# Shaping a nanobody for a Paenibacillus NIPSNAP protein

The target is a NIPSNAP domain-containing protein from Paenibacillus, and the sequence used here may be just one domain of it.

Target sequence: MEIKVFIEYKIISEKRDMFMQLLPDLKQNAAEHGGREYKIYEGTDQPNLIVEEFLLQDIERYQMIKAERLNPDSPFWSKHHEHIAGGADKLHIWAFKALE

Starting nanobody sequence: EVQLQASGGGLVQAGGSLRLSCAASGRTSGILYMAWFRQAPGKEREFVTAINPYGDLTSYTDSVKGRFTISRDNAKNTVYLEMNSLKPEDTAVYYCATLGGFLLREVRNEKNLHYWGQGTQVTVSS

Backbone model:
């Protein structure tokens, strides 16, 4: 059953330009997990509030990408966390199944 | 902490085959980007092949394409390297390594890999 993943965090203002350099890699990482229809957004009411969304084929893939994104031993994801206001504790990841 | 145990090396004649195993244990969920590197005497360690967490995306250095196959069994937390049509130039210590990479192309660079097995010797006689 296909599911929708959302990933939400706020970027530290001073690190915004460095964060923007990560966008191609964030998209490619989702694709390597089988993600489809990847999109990334910034809030219009809250500057630097970032939301990523994409489709995954099942819960197993969701659990794997969630564990990877939160892995403190990954140099890339540790670097990503350094761009987040409040660090990894403020990296919010959810998955939803469609009701219709 | 992840611990890696590489095994399956040995002495084989040119044209022969070997199968290496890399078992992961410790703080692993059993799903990791895994890579094989090799180091011949007097040479720098070089990338051989890598596999994503699901086993459906792989990468190979050119000199082993068509002869080597990487696979994984996540129920056993083990990655395999099937080596066929072996040549004397394949003689090396083979190391498995993991973590640090978040894209398959990133695990080709040994600087991105945090955990390394002790290696297993493969010797191919002519």
């Amino acid at each position: 059953m296909e599911i929708k993943v959302f990933i939400e965090y706020k970027i530290i203002s001073e690190k915004r330009d460095m964060f923007m350099q990560l966008l191609p890699d964030l998209k490619q990482n989702a694709a390597e997990h089988g993600g489809r229809e990847y999109k990334i957004y910034e809030g219009t009411d809250q500057p630097n509030l970032i939301v990523e969304e994409f489709l995954l084929q099942d819960i197993e893939r969701y659990q794997m990408i969630k564990a990877e994104r939160l892995n403190p031993d990954s140099p890339f994801w540790s670097k990503h966390h350094e761009h987040i206001a409040g660090g990894a504790d403020k990296l919010h990841i959810w998955a939803f199944k469609a009701l219709e | 902490e992840v611990q890696l145990q590489a095994s399956g090396g040995g002495l084989v004649q040119a044209g022969g085959s070997l199968r290496l195993s890399c078992a992961a244990s410790g703080r692993t969920s059993g799903i990791l980007y895994m890579a094989w590197f090799r180091q011949a005497p007097g040479k720098e360690r070089e990338f051989v092949t890598a596999i994503n967490p699901y086993g459906d995306l792989t990468s190979y250095t050119d000199s082993v394409k068509g002869r080597f196959t990487i696979s994984r069994d996540n129920a056993k937390n083990t990655v395999y390297l099937e080596m066929n049509s072996l040549k004397p130039e394949d003689t090396a210590v083979y190391y498995c390594a993991t973590l640090g990479g978040f894209l398959l192309r990133e695990v080709r660079n040994e600087k991105n890999l945090h955990y390394w097995g002790q290696g297993t010797q493969v010797t191919v006689s002519s």

The target's site combines helical surfaces (D25 to H33, R61 to E68, and P75 to W77) with a loop running from N71 to S74. The binder, a 126-residue nanobody, meets it with three loops, CDR1, CDR2 and CDR3. Positions are numbered sequentially along each chain, not by an antibody scheme.

Every structure and outcome here is a computed prediction, not a laboratory measurement. All replacements are in the binder, and each variant is built on and compared with the best design so far, called the working design.

## Around the target's E32

Can the variant with L to V at position 104 out-bind the working design? No, it is predicted to fall short. In CDR3, L104 hydrogen-bonds through its backbone to the target's E32, whereas the valine variant cannot be placed reliably on the target. Valine has the same backbone atoms, but branching so near the main chain may disturb the loop. Leucine stays.

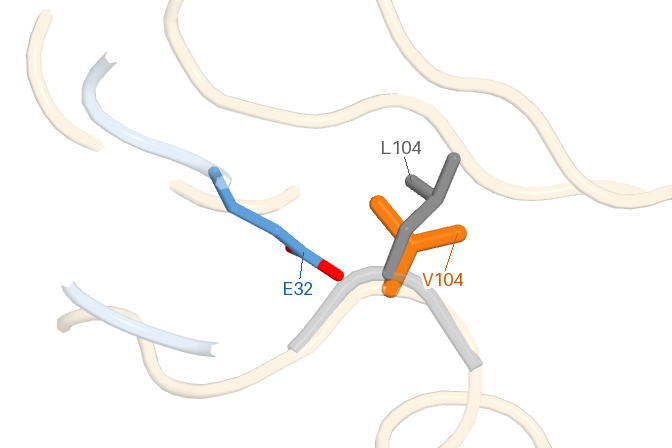
L to V at position 104 beside the target's E32, with the old side chain gray, the new one orange and target residues blue. These views use one predicted model apiece and draw its polar contacts as dashes; a bond that most other predictions lack is treated as absent in the text.

Is predicted binding weaker or stronger with L to Q at position 57? Weaker. In CDR2, L57 rests against the target's E32, and with glutamine the binder's placement becomes uncertain. Glutamate has a hydrocarbon stem beneath its charge, which may suit leucine better than a polar amide. The replacement is dropped.

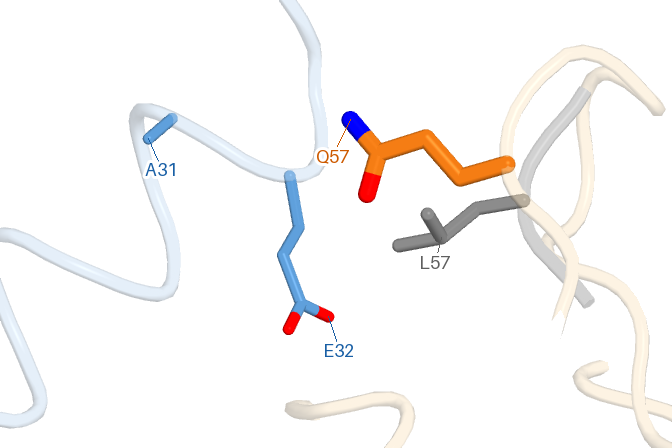
L to Q at position 57, with the target's A31 and E32.

Does L to N at position 103 improve predicted binding? No, it makes it worse. This CDR3 leucine lies across the target's D25, Q28, N29 and E32, while the asparagine variant has no trustworthy bound arrangement. Polar as those neighbors are, they seem to favor a nonpolar cover. The working design is unchanged.

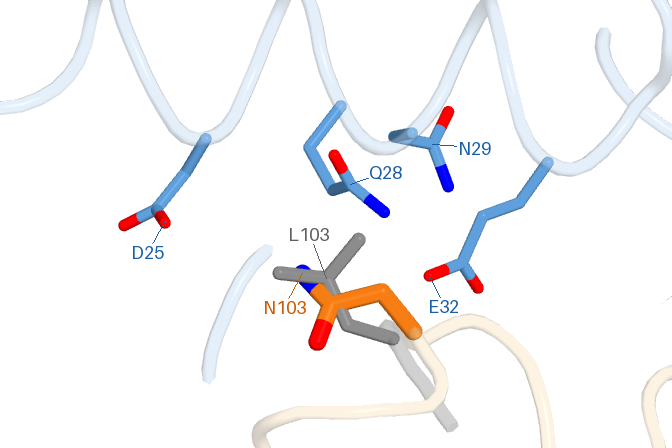
L to N at position 103, with the target's D25, Q28, N29 and E32.

## Along the helix bearing M64

Does the variant with L to F at position 32 lose or gain affinity? It is predicted to gain. The CDR1 leucine has no consistent contact with the target, but phenylalanine reaches the target's M64, A67 and E68. The broad ring probably fills space that leucine leaves open, and F32 joins the working design.

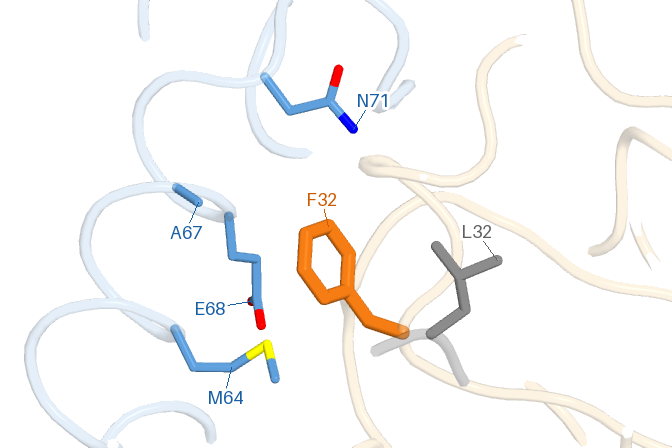
L to F at position 32, with the target's M64, A67, E68 and N71.

Could S to T at position 29, together with P to S at position 53, cost the binder some grip? No, the modelled grip tightens. In CDR1, S29 has no lasting contact, while T29 grazes the target's A67 and N71. In CDR2, P53 only brushes the target's E68, while S53 settles against M64.

The binder's G30 also gains a backbone hydrogen bond to the target's N71, and its F32 now meets the target's E32 and H33. This suggests that the loops seat themselves differently, though neither replacement can be credited alone. Both are carried forward.

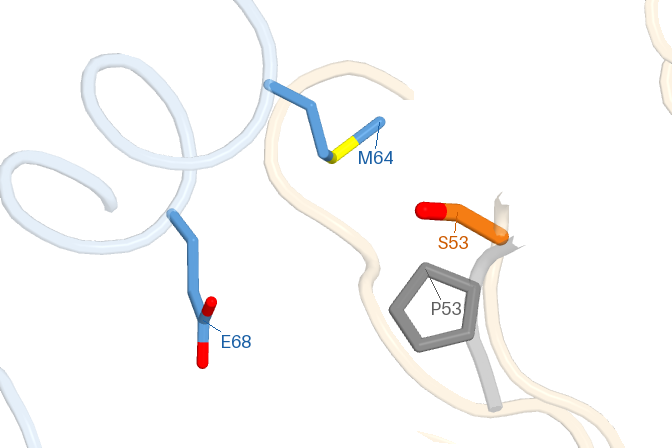
P to S at position 53, with the target's M64 and E68.

## The helical faces near N29 and H33

What does L to I at position 103 mean for binding? Predicted binding is enhanced, and I103 is kept. Isoleucine touches the target's D25, Q28, N29 and E32 just as leucine does, so the contacts do not explain the gain. It stays nonpolar, unlike asparagine, and its branching may fit the surface better.

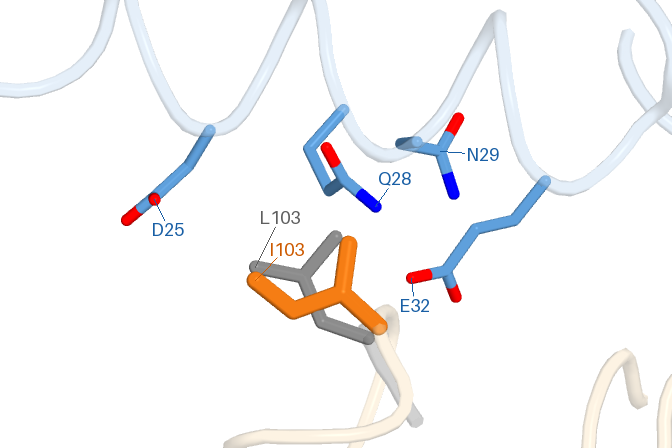
L to I at position 103, with the target's D25, Q28, N29 and E32.

Can the variant with Y to F at position 54 beat the working design? No, it is predicted to fall far short. In CDR2, Y54 nestles against the target's H33, R61 and M64 and hydrogen-bonds to H33. Phenylalanine keeps the packing but, lacking the hydroxyl, loses that bond.

Elsewhere, the binder's Y33 gains contact with the target's H33, and its L104 with E32. However, its G30 loses the bond to N71, F32 leaves E32, and S53 leaves M64. The hydroxyl appears to help position the surrounding interface, so tyrosine stays.

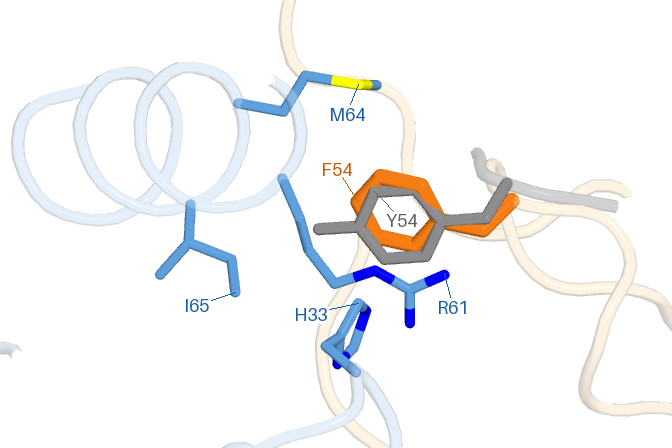
Y to F at position 54, with the target's H33, R61, M64 and I65.

With F to I at position 102, is predicted binding weaker or stronger? Stronger. Both CDR3 side chains sit against the target's D25, N29, F76 and W77, with a backbone hydrogen bond to N29. The binder's I103 and R105 actually give up their packing and salt bridge, respectively, with the target's D25, so the contacts offer no clear reason for the gain. A smaller hydrophobic group may sit more easily beside the target's rings. I102 enters the working design.

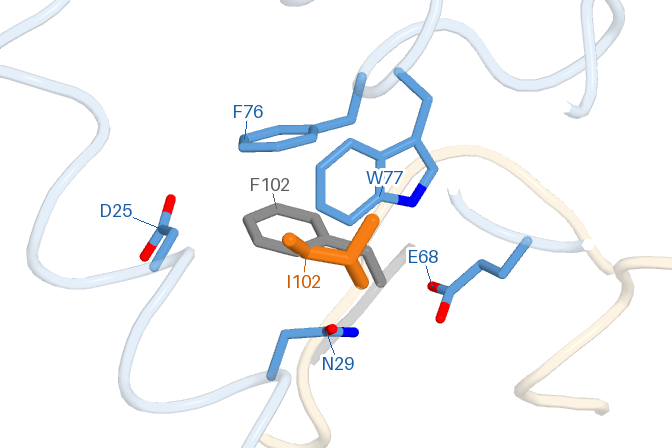
F to I at position 102, with the target's D25, N29, E68, F76 and W77.

Does R to T at position 105 improve predicted binding? No, it is roughly neutral. By now this CDR3 arginine only skims the target's D25, and threonine makes no consistent contact. There is apparently little to lose by removing the charge. With no gain either, R105 remains.

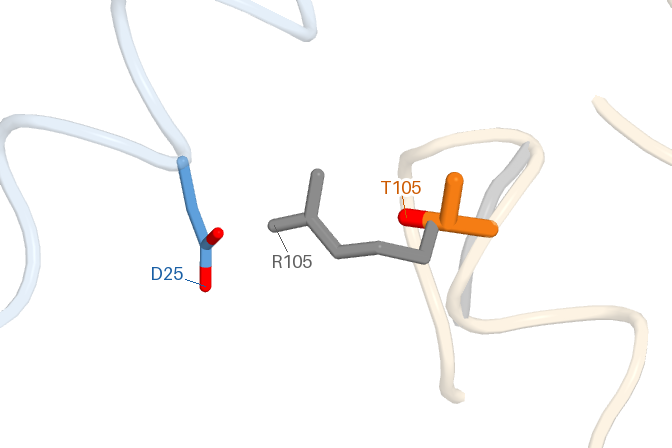
R to T at position 105, with the target's D25.

## Where the three loops meet the target

Is affinity lost or gained with G to A at position 30 and Y to M at position 54? The prediction is a large loss. In CDR1, A30 lacks glycine's backbone hydrogen bond to the target's N71. M54 still touches the target's R61 and M64 but loses tyrosine's packing and bond with H33.

The binder's F32 also parts from the target's E32 and H33, although its S53 gains a hydrogen bond to E68. The missing hydroxyl echoes the F54 variant, but alanine's share of the harm cannot be separated. Neither replacement is kept.

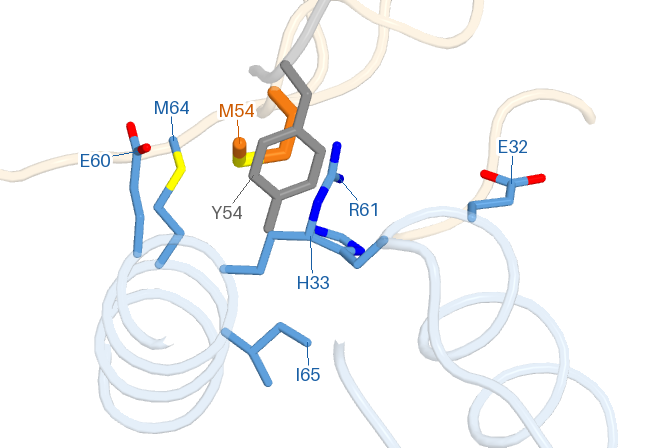
Y to M at position 54, with the target's E32, H33, E60, R61, M64 and I65.

Could G to N at position 100 cost the binder some grip? Yes, the modelled grip loosens greatly. This CDR3 glycine lightly touches the target's S74, P75 and F76. Asparagine presses on P75, while the binder's R27 and L99 stop packing against the target's D73, and its N52 loses a hydrogen bond to the backbone of E32. A side chain here may wedge the surfaces apart, so glycine stays.

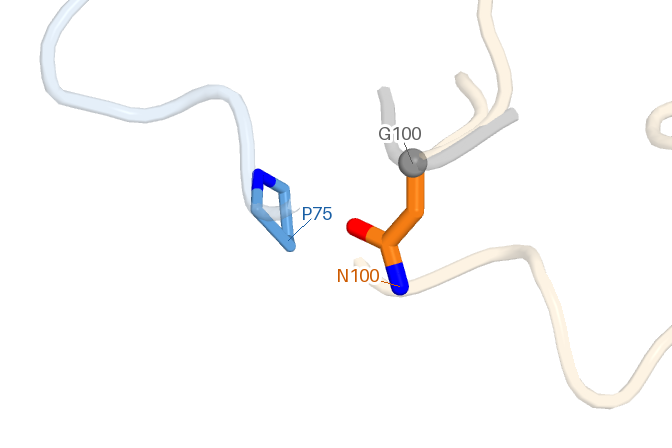
G to N at position 100, with the target's P75.

What follows for binding from Y to F at position 33 plus Y to R at position 54? Predicted binding is sharply reduced. The binder's Y33, in CDR1, hydrogen-bonds to the target's E32, and its Y54 to the target's H33. With both replaced, no dependable bound structure emerges. F33 lacks the hydroxyl, and R54 would bring positive charge near the target's R61. Either could be responsible, and both are dropped.

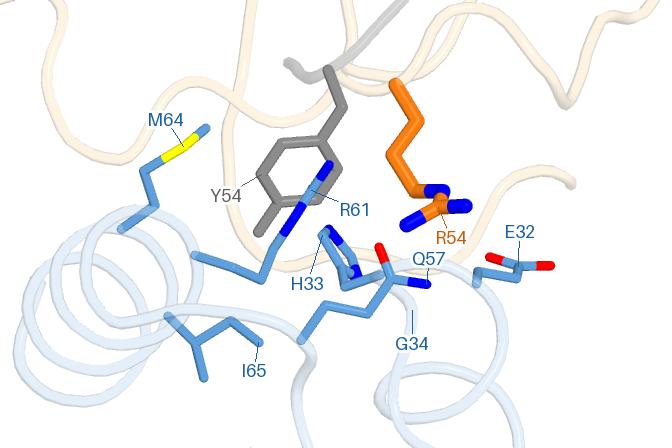
Y to R at position 54, with the target's E32, H33, R61, M64 and I65.

Can the variant with F to K at position 32 outdo the working design? No, it is predicted to bind far less well. Lysine touches the target's E32, H33 and E68 as phenylalanine does, and adds a hydrogen bond to the backbone of N29. Yet the binder's G30 and N52 lose their hydrogen bonds to the target, and its S53 leaves M64. Despite the nearby acids, a rigid ring seems to support this region better than a flexible, charged chain. F32 is retained.

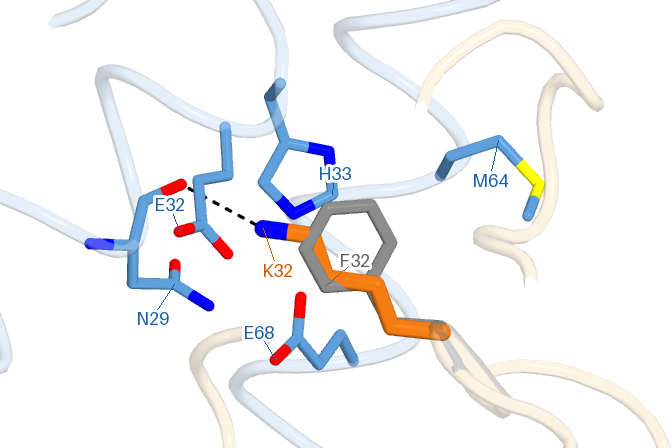
F to K at position 32, with the target's N29, E32, H33, M64 and E68.

Is predicted binding weaker or stronger with S to K at position 53 and Y to E at position 54? Much weaker. The original pair covers the target's M64, with Y54 also engaging H33 and R61, whereas the variant cannot be positioned with confidence. Adjacent charges probably suit the methionine surface poorly, even though glutamate might pair with R61. Their separate effects are unknown, and neither is adopted.

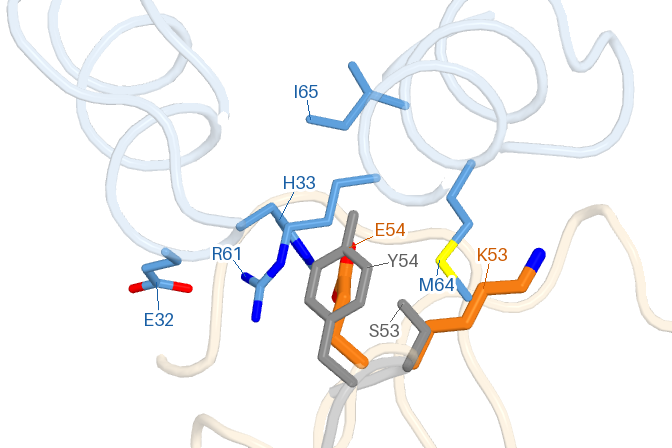
S to K at position 53 and Y to E at position 54, with the target's E32, H33, R61, M64 and I65.

## CDR3 and the target's D73 loop

Does I to F at position 103 improve predicted binding? No, it makes it far worse. Isoleucine lies on the target's Q28, N29 and E32, while phenylalanine leaves E32 and extends to D25 and F76. The binder's I102 gains contact with the target's E68, and its R105 regains the D25 salt bridge. However, its R27 in CDR1 loses the packing on P72 and D73 and the salt bridge to D73. The bulky ring may tilt the binder, and I103 stays.

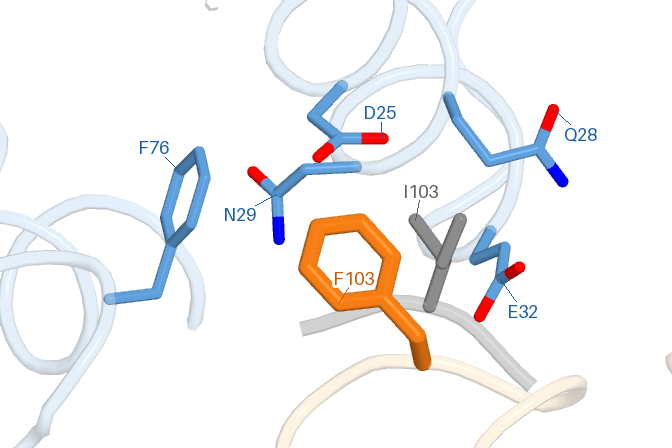
I to F at position 103, with the target's D25, Q28, N29, E32 and F76.

Does the variant with G to D at position 100 lose or gain affinity? It is predicted to lose a great deal. Like asparagine, aspartate turns glycine's light touch into packing on the target's P75, and the binder's R27 and L99 stop packing against D73. The binder's G30 also loses its bond to the target's N71, though R105 pairs with D25 again. Since neutral asparagine also fares badly, crowding is a likelier cause than charge alone. Glycine is retained.

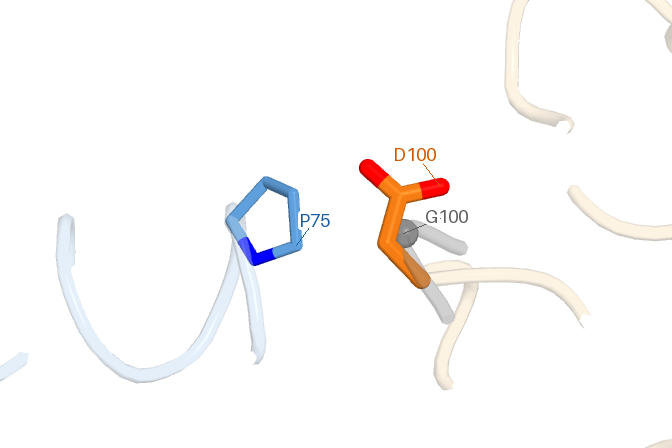
G to D at position 100, with the target's P75.

Could G to L at position 100, with Y to H at position 115, cost the binder some grip? Yes, the modelled grip becomes far looser. Leucine lodges against the target's D73 and S74, where glycine only skims S74 to F76. At the end of CDR3, H115 loses tyrosine's contact with D73. The binder's R27 stops packing on P72 and D73, and its L99 leaves D73, while R105 recovers its salt bridge. This fits crowding at position 100, although histidine may contribute. Both replacements are discarded.

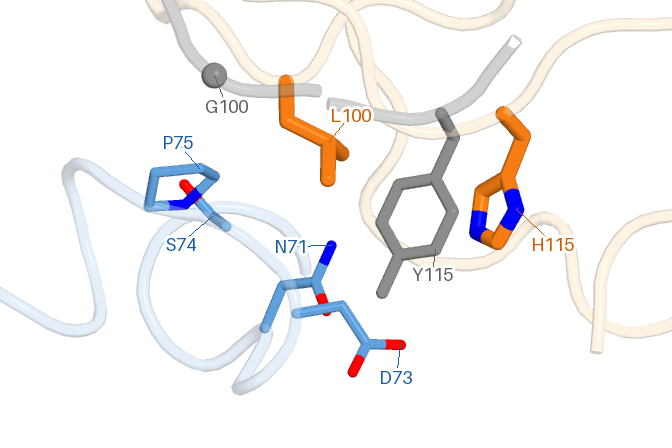
G to L at position 100 and Y to H at position 115, with the target's N71, D73, S74 and P75.

## What this target favors

The best design carries S to T at position 29, L to F at position 32, P to S at position 53, F to I at position 102 and L to I at position 103. Its interface is modelled with confidence, and it is predicted to bind far better than the starting nanobody.

Final sequence: EVQLQASGGGLVQAGGSLRLSCAASGRTTGIFYMAWFRQAPGKEREFVTAINSYGDLTSYTDSVKGRFTISRDNAKNTVYLEMNSLKPEDTAVYYCATLGGIILREVRNEKNLHYWGQGTQVTVSS

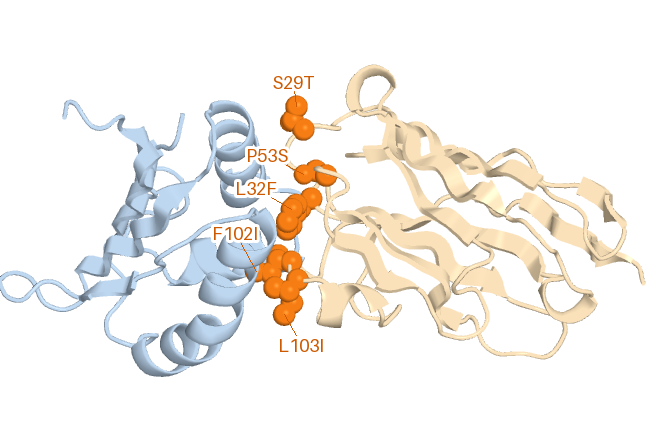
The final complex, with the target pale blue, the binder pale orange and side chains that differ from the start shown as orange spheres.

Against the target's helices, the predictions favor an aromatic ring at binder position 32, tyrosine at 54 to bond with the target's H33, and compact, branched hydrophobic side chains at 102 and 103. They favor leucine at 57 and 104, beside the target's E32. The binder's Y33 and N52 also bond to E32, and its D56 pairs with R61, though none of these is tested alone.

Along the target's loop, the predictions favor glycine at binder position 100, which seems to let R27 and L99 approach D73, where Y115 also rests. The binder's G30 holds the target's N71 through its backbone, while the charge at position 105 appears dispensable.

The predictions argue against adding a side chain at 100, removing the hydroxyl at 54, placing lysine at 32, or putting either a polar amide or a bulky ring at 103. For all its acidic residues, this site appears to reward close fit and well-placed hydrogen bonds more than added charge.